# Side-chain replacements in a minibinder against a MarR regulator

The starting design was a 77-residue helical minibinder, modelled against a MarR-family DNA-binding transcriptional regulator from Actinomycetes.

Target sequence: MTSPTEAAEDVAWLSDAQLVEWKSLMALLMTLPPAIDAQLKRESGLNTFEYHVLVALSESPERWLPMSDLAVVAQGSLSRLSHAVGRLEQAGWVTRRACPGAGRRVKAHLTEAGMAKLEDAAPGHVREVQRLVVGRLTPEQLAALGEAARVIVDATEPRCTEHL

Starting binder: SDLPRGFFGDARGASWIMVRIALHHAQAIKNPEIRRRAEYLLRNAPADEARRIILELAEKASPEDAEILRTIARYLQ

Folding the sequences together gives this model.
Amino acid sequence: MTSPTEAAEDVAWLSDAQLVEWKSLMALLMTLPPAIDAQLKRESGLNTFEYHVLVALSESPERWLPMSDLAVVAQGSLSRLSHAVGRLEQAGWVTRRACPGAGRRVKAHLTEAGMAKLEDAAPGHVREVQRLVVGRLTPEQLAALGEAARVIVDATEPRCTEHL
Amino acid sequence: SDLPRGFFGDARGASWIMVRIALHHAQAIKNPEIRRRAEYLLRNAPADEARRIILELAEKASPEDAEILRTIARYLQ
């Protein structure tokens, strides 16, 4: 009488020690992003995605990026990006512009008002990052967390399936 | 801008967003050794050091790969 759990028996189930750490990581991933988003909404009227779009534009040369490059921030969703950029455009913080004579590529530009908005929002955001994360960890803990995060992010890249 | 390093919550010079965009462009590099080197630098090196080495790689790369490498370097300022 073979049970339907035969496939489950091939699973490399987590050890008790591994499960403790996995649960801690999951708790972090489920609580930290909403806390950061709440701070930005409360203090600046921005969500996290909008804030990082403004940051990316502010750090790009001449304060613009193609929408296709900004879509990396939106995990490849141009529709989600267009909605967010539309809100930023209505606020006067971003403008969209077609590239003349080079086809139909659309570029997003950070306006002077958008730069001023980001400069107003950033100190509170950095204080919250310090309060919740950076200021609570030793330098060694922060470095270890960063190294682990880079390893995990590498595993989620599109090319990870080539190693199977 | 003359704002302090980390002002926007990014501690590594170029923001994590700019590095992610640069990694996306690096996927188009045709020479696999150059692609792996560029990706390693983008993940592991300070932005100033990565930019310098990537521009050195561009001087030795095919014209097609060199154009990509210079685009990446533009995003690491």

The binder's first helix lay across target H52, A56, E59, L65, D69, V72 and V73. The preceding loop set binder F7 and F8 against target A122, while helix 4 reached target P61, L65 and D69. All structures and effects on binding were computed, not measured.

Each mutant was compared with the working design, meaning the best so far, and only improvements were carried forward.

## 1. S1Q

Binder S1, at the chain's tip, grazed target M115 and E119. The S1Q mutant's predicted affinity stayed level with the start. Glutamine also brushed target R63, but such glancing contacts probably contributed little.

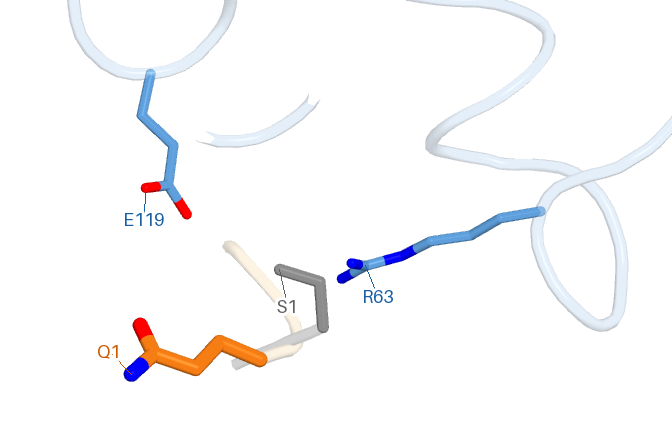
S1Q near target R63 and E119, with the old binder overlaid on the new pose (old side chain gray, new orange, target residues blue). In every panel, a dashed line is a polar contact in that particular model; some don't hold up in repeat predictions, and the text doesn't count them.

## 2. R12Y and M18K

Binder loop residue R12 lay near the like-charged target R150, and M18 in helix 1 rested on target A56, E59, S60 and L65. With both replacements, modelled binding weakened. Y12 found no steady partner. K18 hydrogen-bonded to the target E59 backbone but left S60 and L65. A charge may suit this partly nonpolar patch poorly, though neither replacement was tested alone.

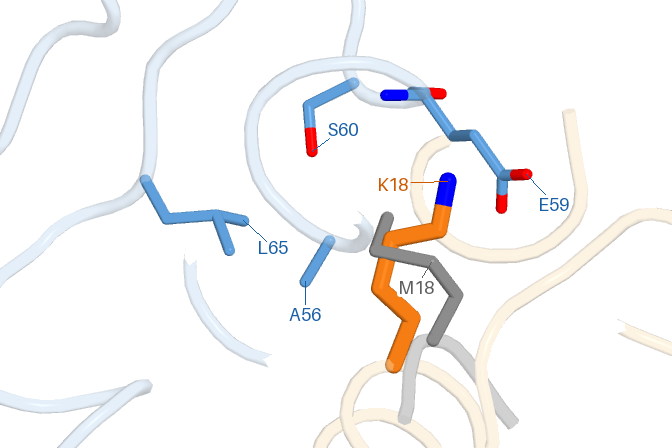
M18K beside target A56, E59, S60 and L65.

## 3. I21F and Y75F

Binder I21 in helix 1 sat against target D69 and V72, while Y75 in helix 4 touched target L65 and hydrogen-bonded to D69. The pair produced far weaker predicted binding. No reliable pose emerged, so crowding at 21 and loss of the tyrosine hydroxyl were only possible explanations.

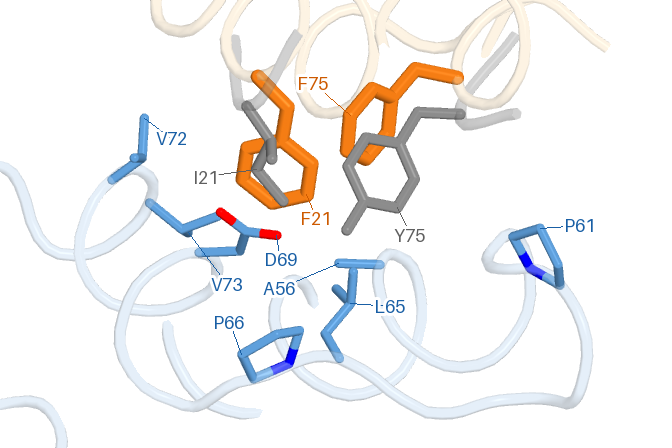
I21F and Y75F among target residues including L65, D69 and V72.

## 4. I21F and H25Y

Binder I21 and H25, a helical turn apart, both touched target D69, and H25 hydrogen-bonded to it. This mutant's predicted affinity sank far below the working design's. It could not be placed confidently either, which cast suspicion on the shared I21F.

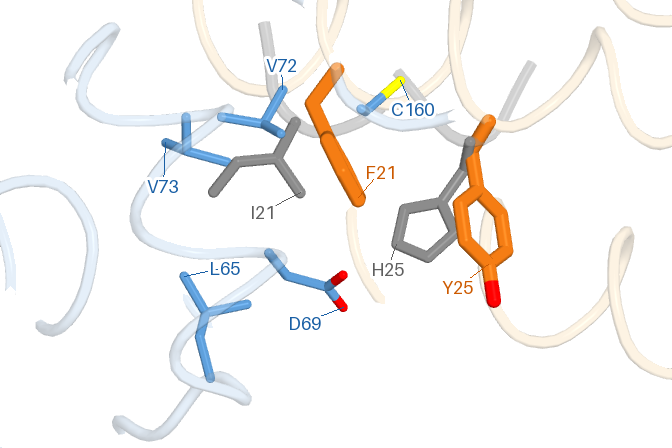
I21F and H25Y near target L65, D69, V72 and V73.

## 5. F7Y and I21K

Binder F7 leaned on target A122 and P123, and I21 on target D69 and V72. When both were replaced, computed binding was greatly weakened, and the pose was uncertain. Every mutant lacking I21 had fared badly, suggesting a need for a compact hydrophobic side chain, although each carried a second replacement.

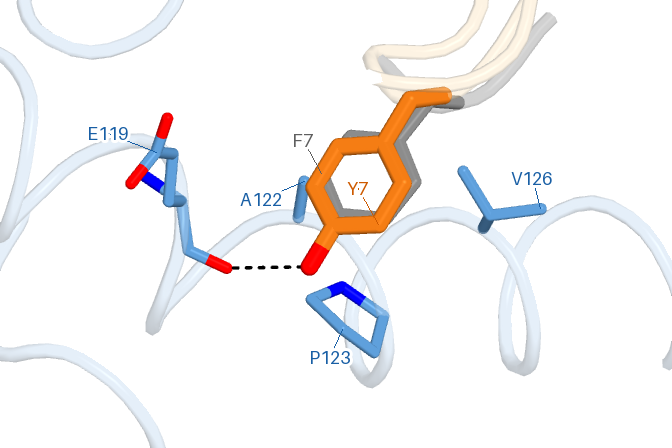
F7Y beside target E119, A122, P123 and V126.

## 6. M18F

Binder M18 covered target A56, E59, S60 and L65. Phenylalanine produced essentially unaltered predicted binding. The ring kept those contacts except L65, and binder S15 lost its hydrogen bond to target E59. Both losses also occurred in mutant 2, so they probably did not explain that decline alone.

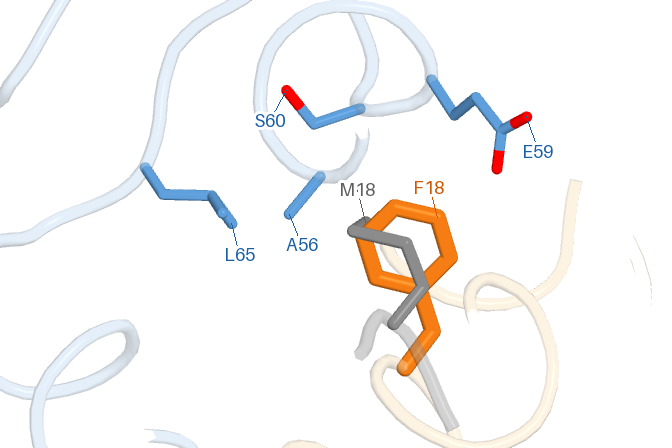
M18F against target A56, E59, S60 and L65.

## 7. Q27S

Binder Q27 in helix 1 skimmed target E157, P158 and R159. The mutant's expected affinity matched the working design's. Serine lightly touched target R159 and C160. The pose shifted, bringing binder I21 onto target L65 and loosening binder R43's packing against target D154, perhaps an even trade.

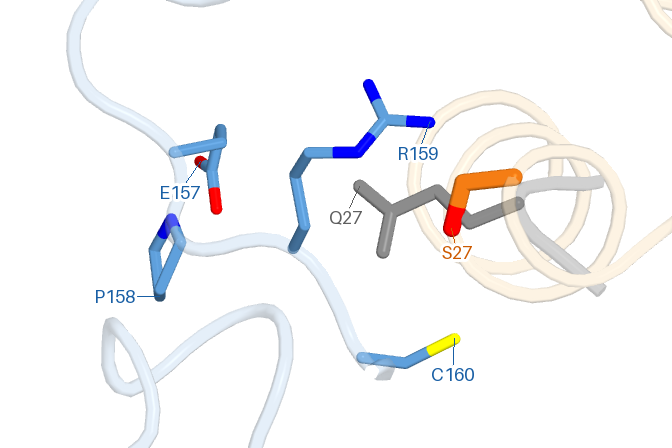
Q27S near target E157, P158, R159 and C160.

## 8. F8R and H25F

Binder F8 contacted target V55, L118 and A122, with a backbone hydrogen bond to Y51. Binder H25 bonded to target D69. Introducing both replacements weakened predicted binding. Phenylalanine cannot supply histidine's hydrogen bond, but without a dependable pose the cause remained open.

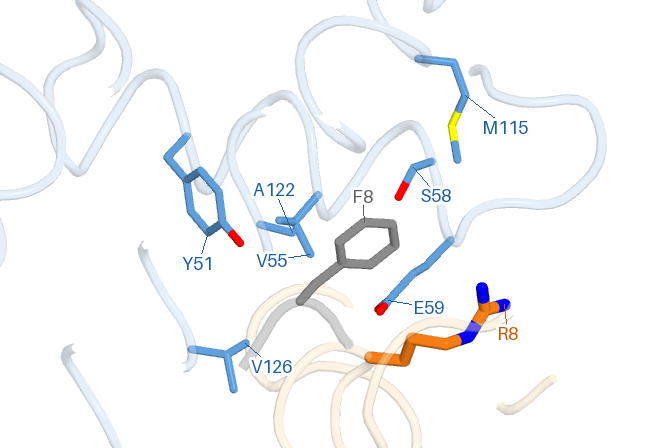
F8R overlaid on the earlier design's pose, near target Y51, V55, E59 and A122.

## 9. F8V and R43W

Binder F8 lay against target V55, L118 and A122, and R43 in helix 2 formed a salt bridge with target D154. The replacements produced weaker modelled binding. V8 only grazed target V55, W43 rested on target R150, and binder E39 came near the like-charged target D154. Lost packing, poorer electrostatics or both could have been responsible.

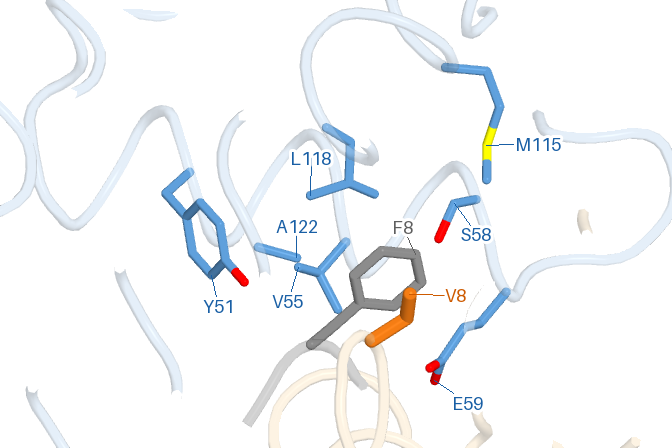
F8V near target Y51, V55, L118 and A122.

## 10. R74I

Binder R74 in helix 4 rested on target P61. The R74I mutant's predicted affinity held level. Isoleucine kept that contact, which apparently needed no positive charge.

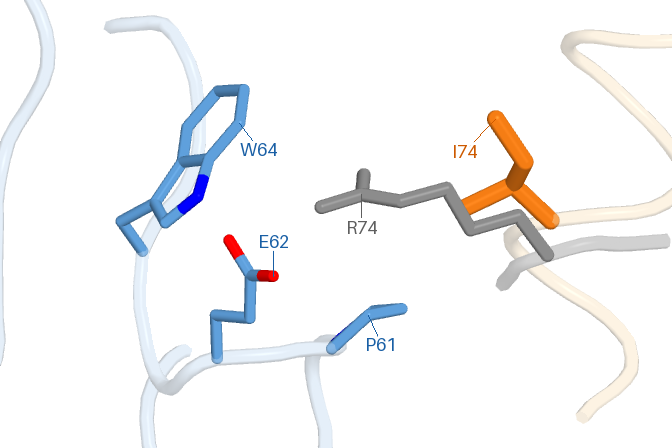
R74I beside target P61, E62 and W64.

## 11. I17E

Binder I17 in helix 1 touched target H52, A56 and V73. When glutamate was introduced, predicted binding improved, and this became the working design. E17 kept target V73 but sat near the like-charged E59, so its own contacts did not explain the gain. New packing elsewhere may have helped: binder I21 against target L65 and V73, and binder R74 against target W64.

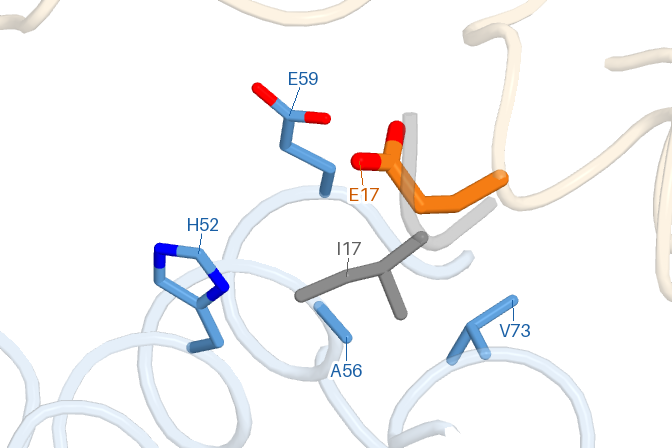
I17E among target H52, A56, E59 and V73.

## 12. H25Y

Binder H25 lay against target D69 and hydrogen-bonded to it. H25Y left computed binding about the same. Tyrosine preserved both interactions and added a hydrogen bond to target R105, without evident benefit. Its tolerance here pointed further toward I21F as the problem in mutant 4.

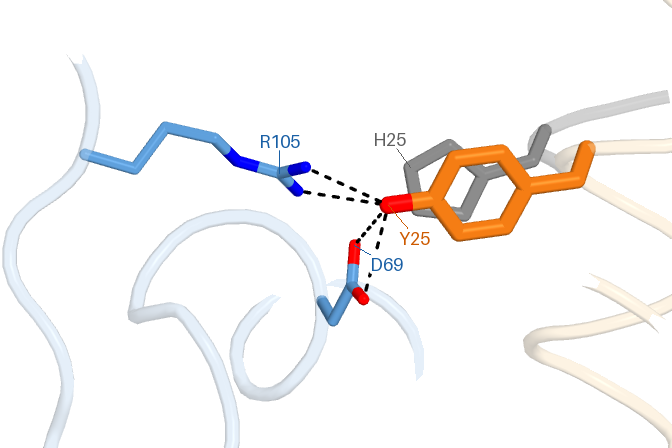
H25Y with target D69 and R105.

## 13. H25N and Y75M

Binder H25 and Y75 both hydrogen-bonded to target D69. This mutant's predicted affinity fell below the working design's. N25 kept its bond but lost its packing, while M75 still touched target L65 but made no bond to D69. A looser hold on that aspartate was a plausible cause, through either replacement.

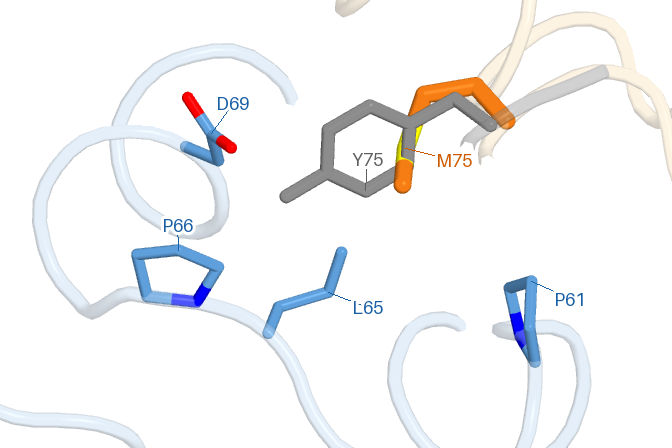
Y75M near target P61, L65, P66 and D69.

## 14. H24V

Binder H24 in helix 1 leaned on target V72. With valine in its place, modelled binding was essentially unchanged. The contact survived, suggesting that a small nonpolar surface was enough.

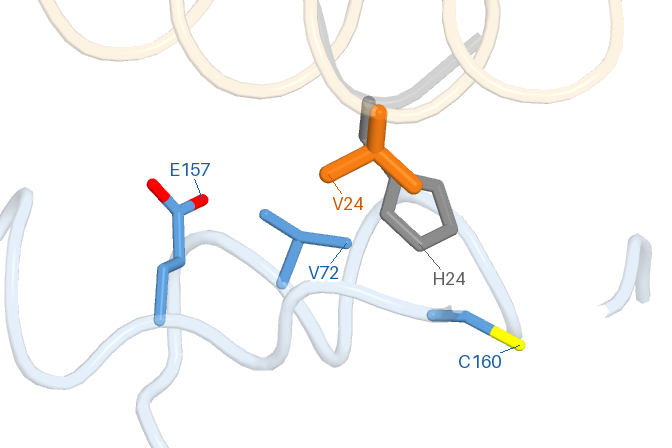
H24V near target V72, E157 and C160.

## 15. F8R and G9R

In the working design, binder F8 now rested only on target V55, and its loop neighbour G9 brushed target E59. The two arginines produced tighter predicted binding and were kept. R8 made a backbone hydrogen bond to target E59, which R9 only skimmed. Positive charge may have eased repulsion between target E59 and binder E17, which had been absent from mutant 8.

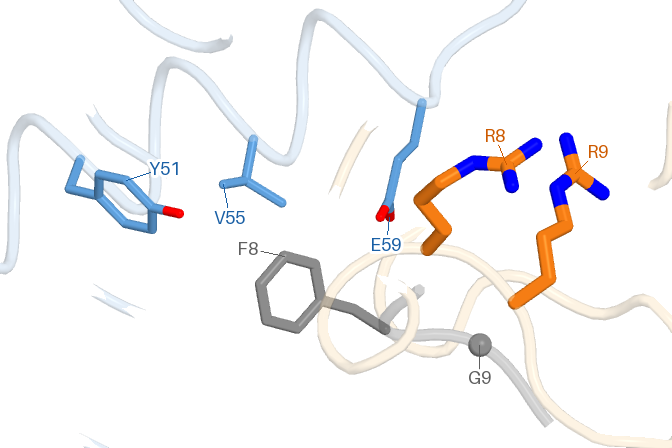
F8R and G9R near target Y51, V55 and E59.

## 16. D2P and E17N

Binder D2, in the opening loop, had no steady partner, while E17 touched target A56 and V73 close to E59. Predicted affinity rose above the working design's, and both replacements were carried forward. N17 kept target V73 and hydrogen-bonded to E59. Trading repulsion for a bond was the likely benefit, though P2, still without stable contact, could have contributed.

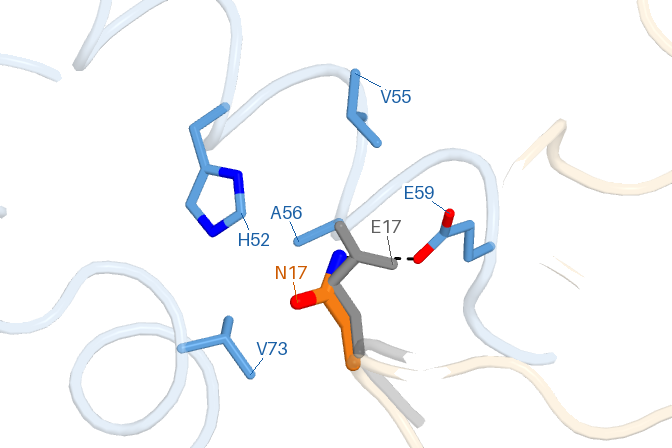
E17N among target H52, V55, A56, E59 and V73.

## 17. W16F and N17L

Binder W16 in helix 1 grazed target H163 and L164, and N17 engaged target E59 and V73. With both replaced, computed binding hardly changed. F16 had no lasting contact, and L17 nestled against target A56 and V73. Nonpolar packing may have made up for the lost hydrogen bond.

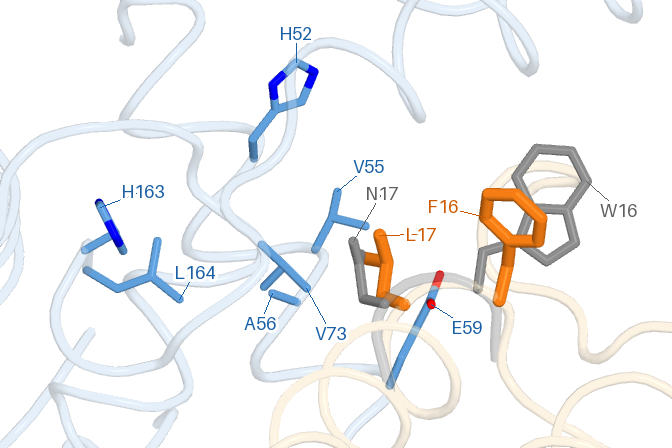
N17L and W16F near target A56, E59, V73, H163 and L164.

## 18. R8F

Binder R8 lay against target E59. Restoring phenylalanine produced about the same predicted binding. The pose shifted, and F8 reached target V55, E59 and L118. Arginine thus seemed dispensable here, hinting that R9 had mattered in mutant 15, although the background differed.

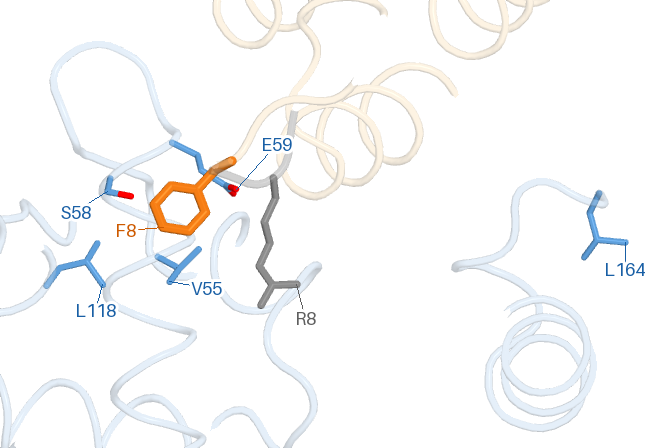
R8F near target V55, E59 and L118.

## What this target wants from a binder

The best design was mutant 16, carrying D2P, F8R, G9R and I17N relative to the start. Its predicted binding was far better than the start's, and its interface was confidently modelled.

Final binder: SPLPRGFRRDARGASWNMVRIALHHAQAIKNPEIRRRAEYLLRNAPADEARRIILELAEKASPEDAEILRTIARYLQ

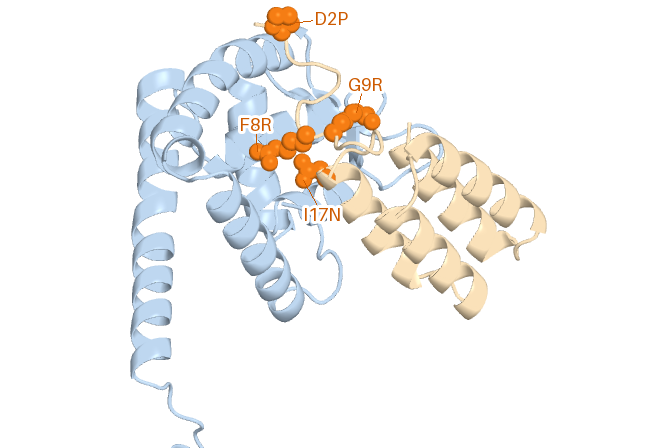
The final complex, with the target pale blue, the binder pale orange and side chains that differ from the start as orange spheres.

Binder positions 17, 18, 20, 21 and 25 in helix 1 carried the interface, supported by 74 and 75. The predictions favored isoleucine at 21, against target L65, D69, V72 and V73, and methionine or phenylalanine at 18. Around target D69, they favored rings that donate hydrogen bonds: histidine or tyrosine at 25, and tyrosine at 75. Binder R20 formed a salt bridge with target E157 but was never varied.

Near target E59, the favored combination was a more positive binder loop and an uncharged residue at 17, either asparagine or leucine, although glutamate had earlier beaten isoleucine there. Binder positions 1, 24, 27 and 74 tolerated the replacements tried.

The predictions argued most strongly against phenylalanine or lysine at 21, and also against lysine at 18, removing hydrogen bonds to target D69, and pairing F8V with R43W. All these warnings came from double mutants, so blame on any single replacement remained an inference.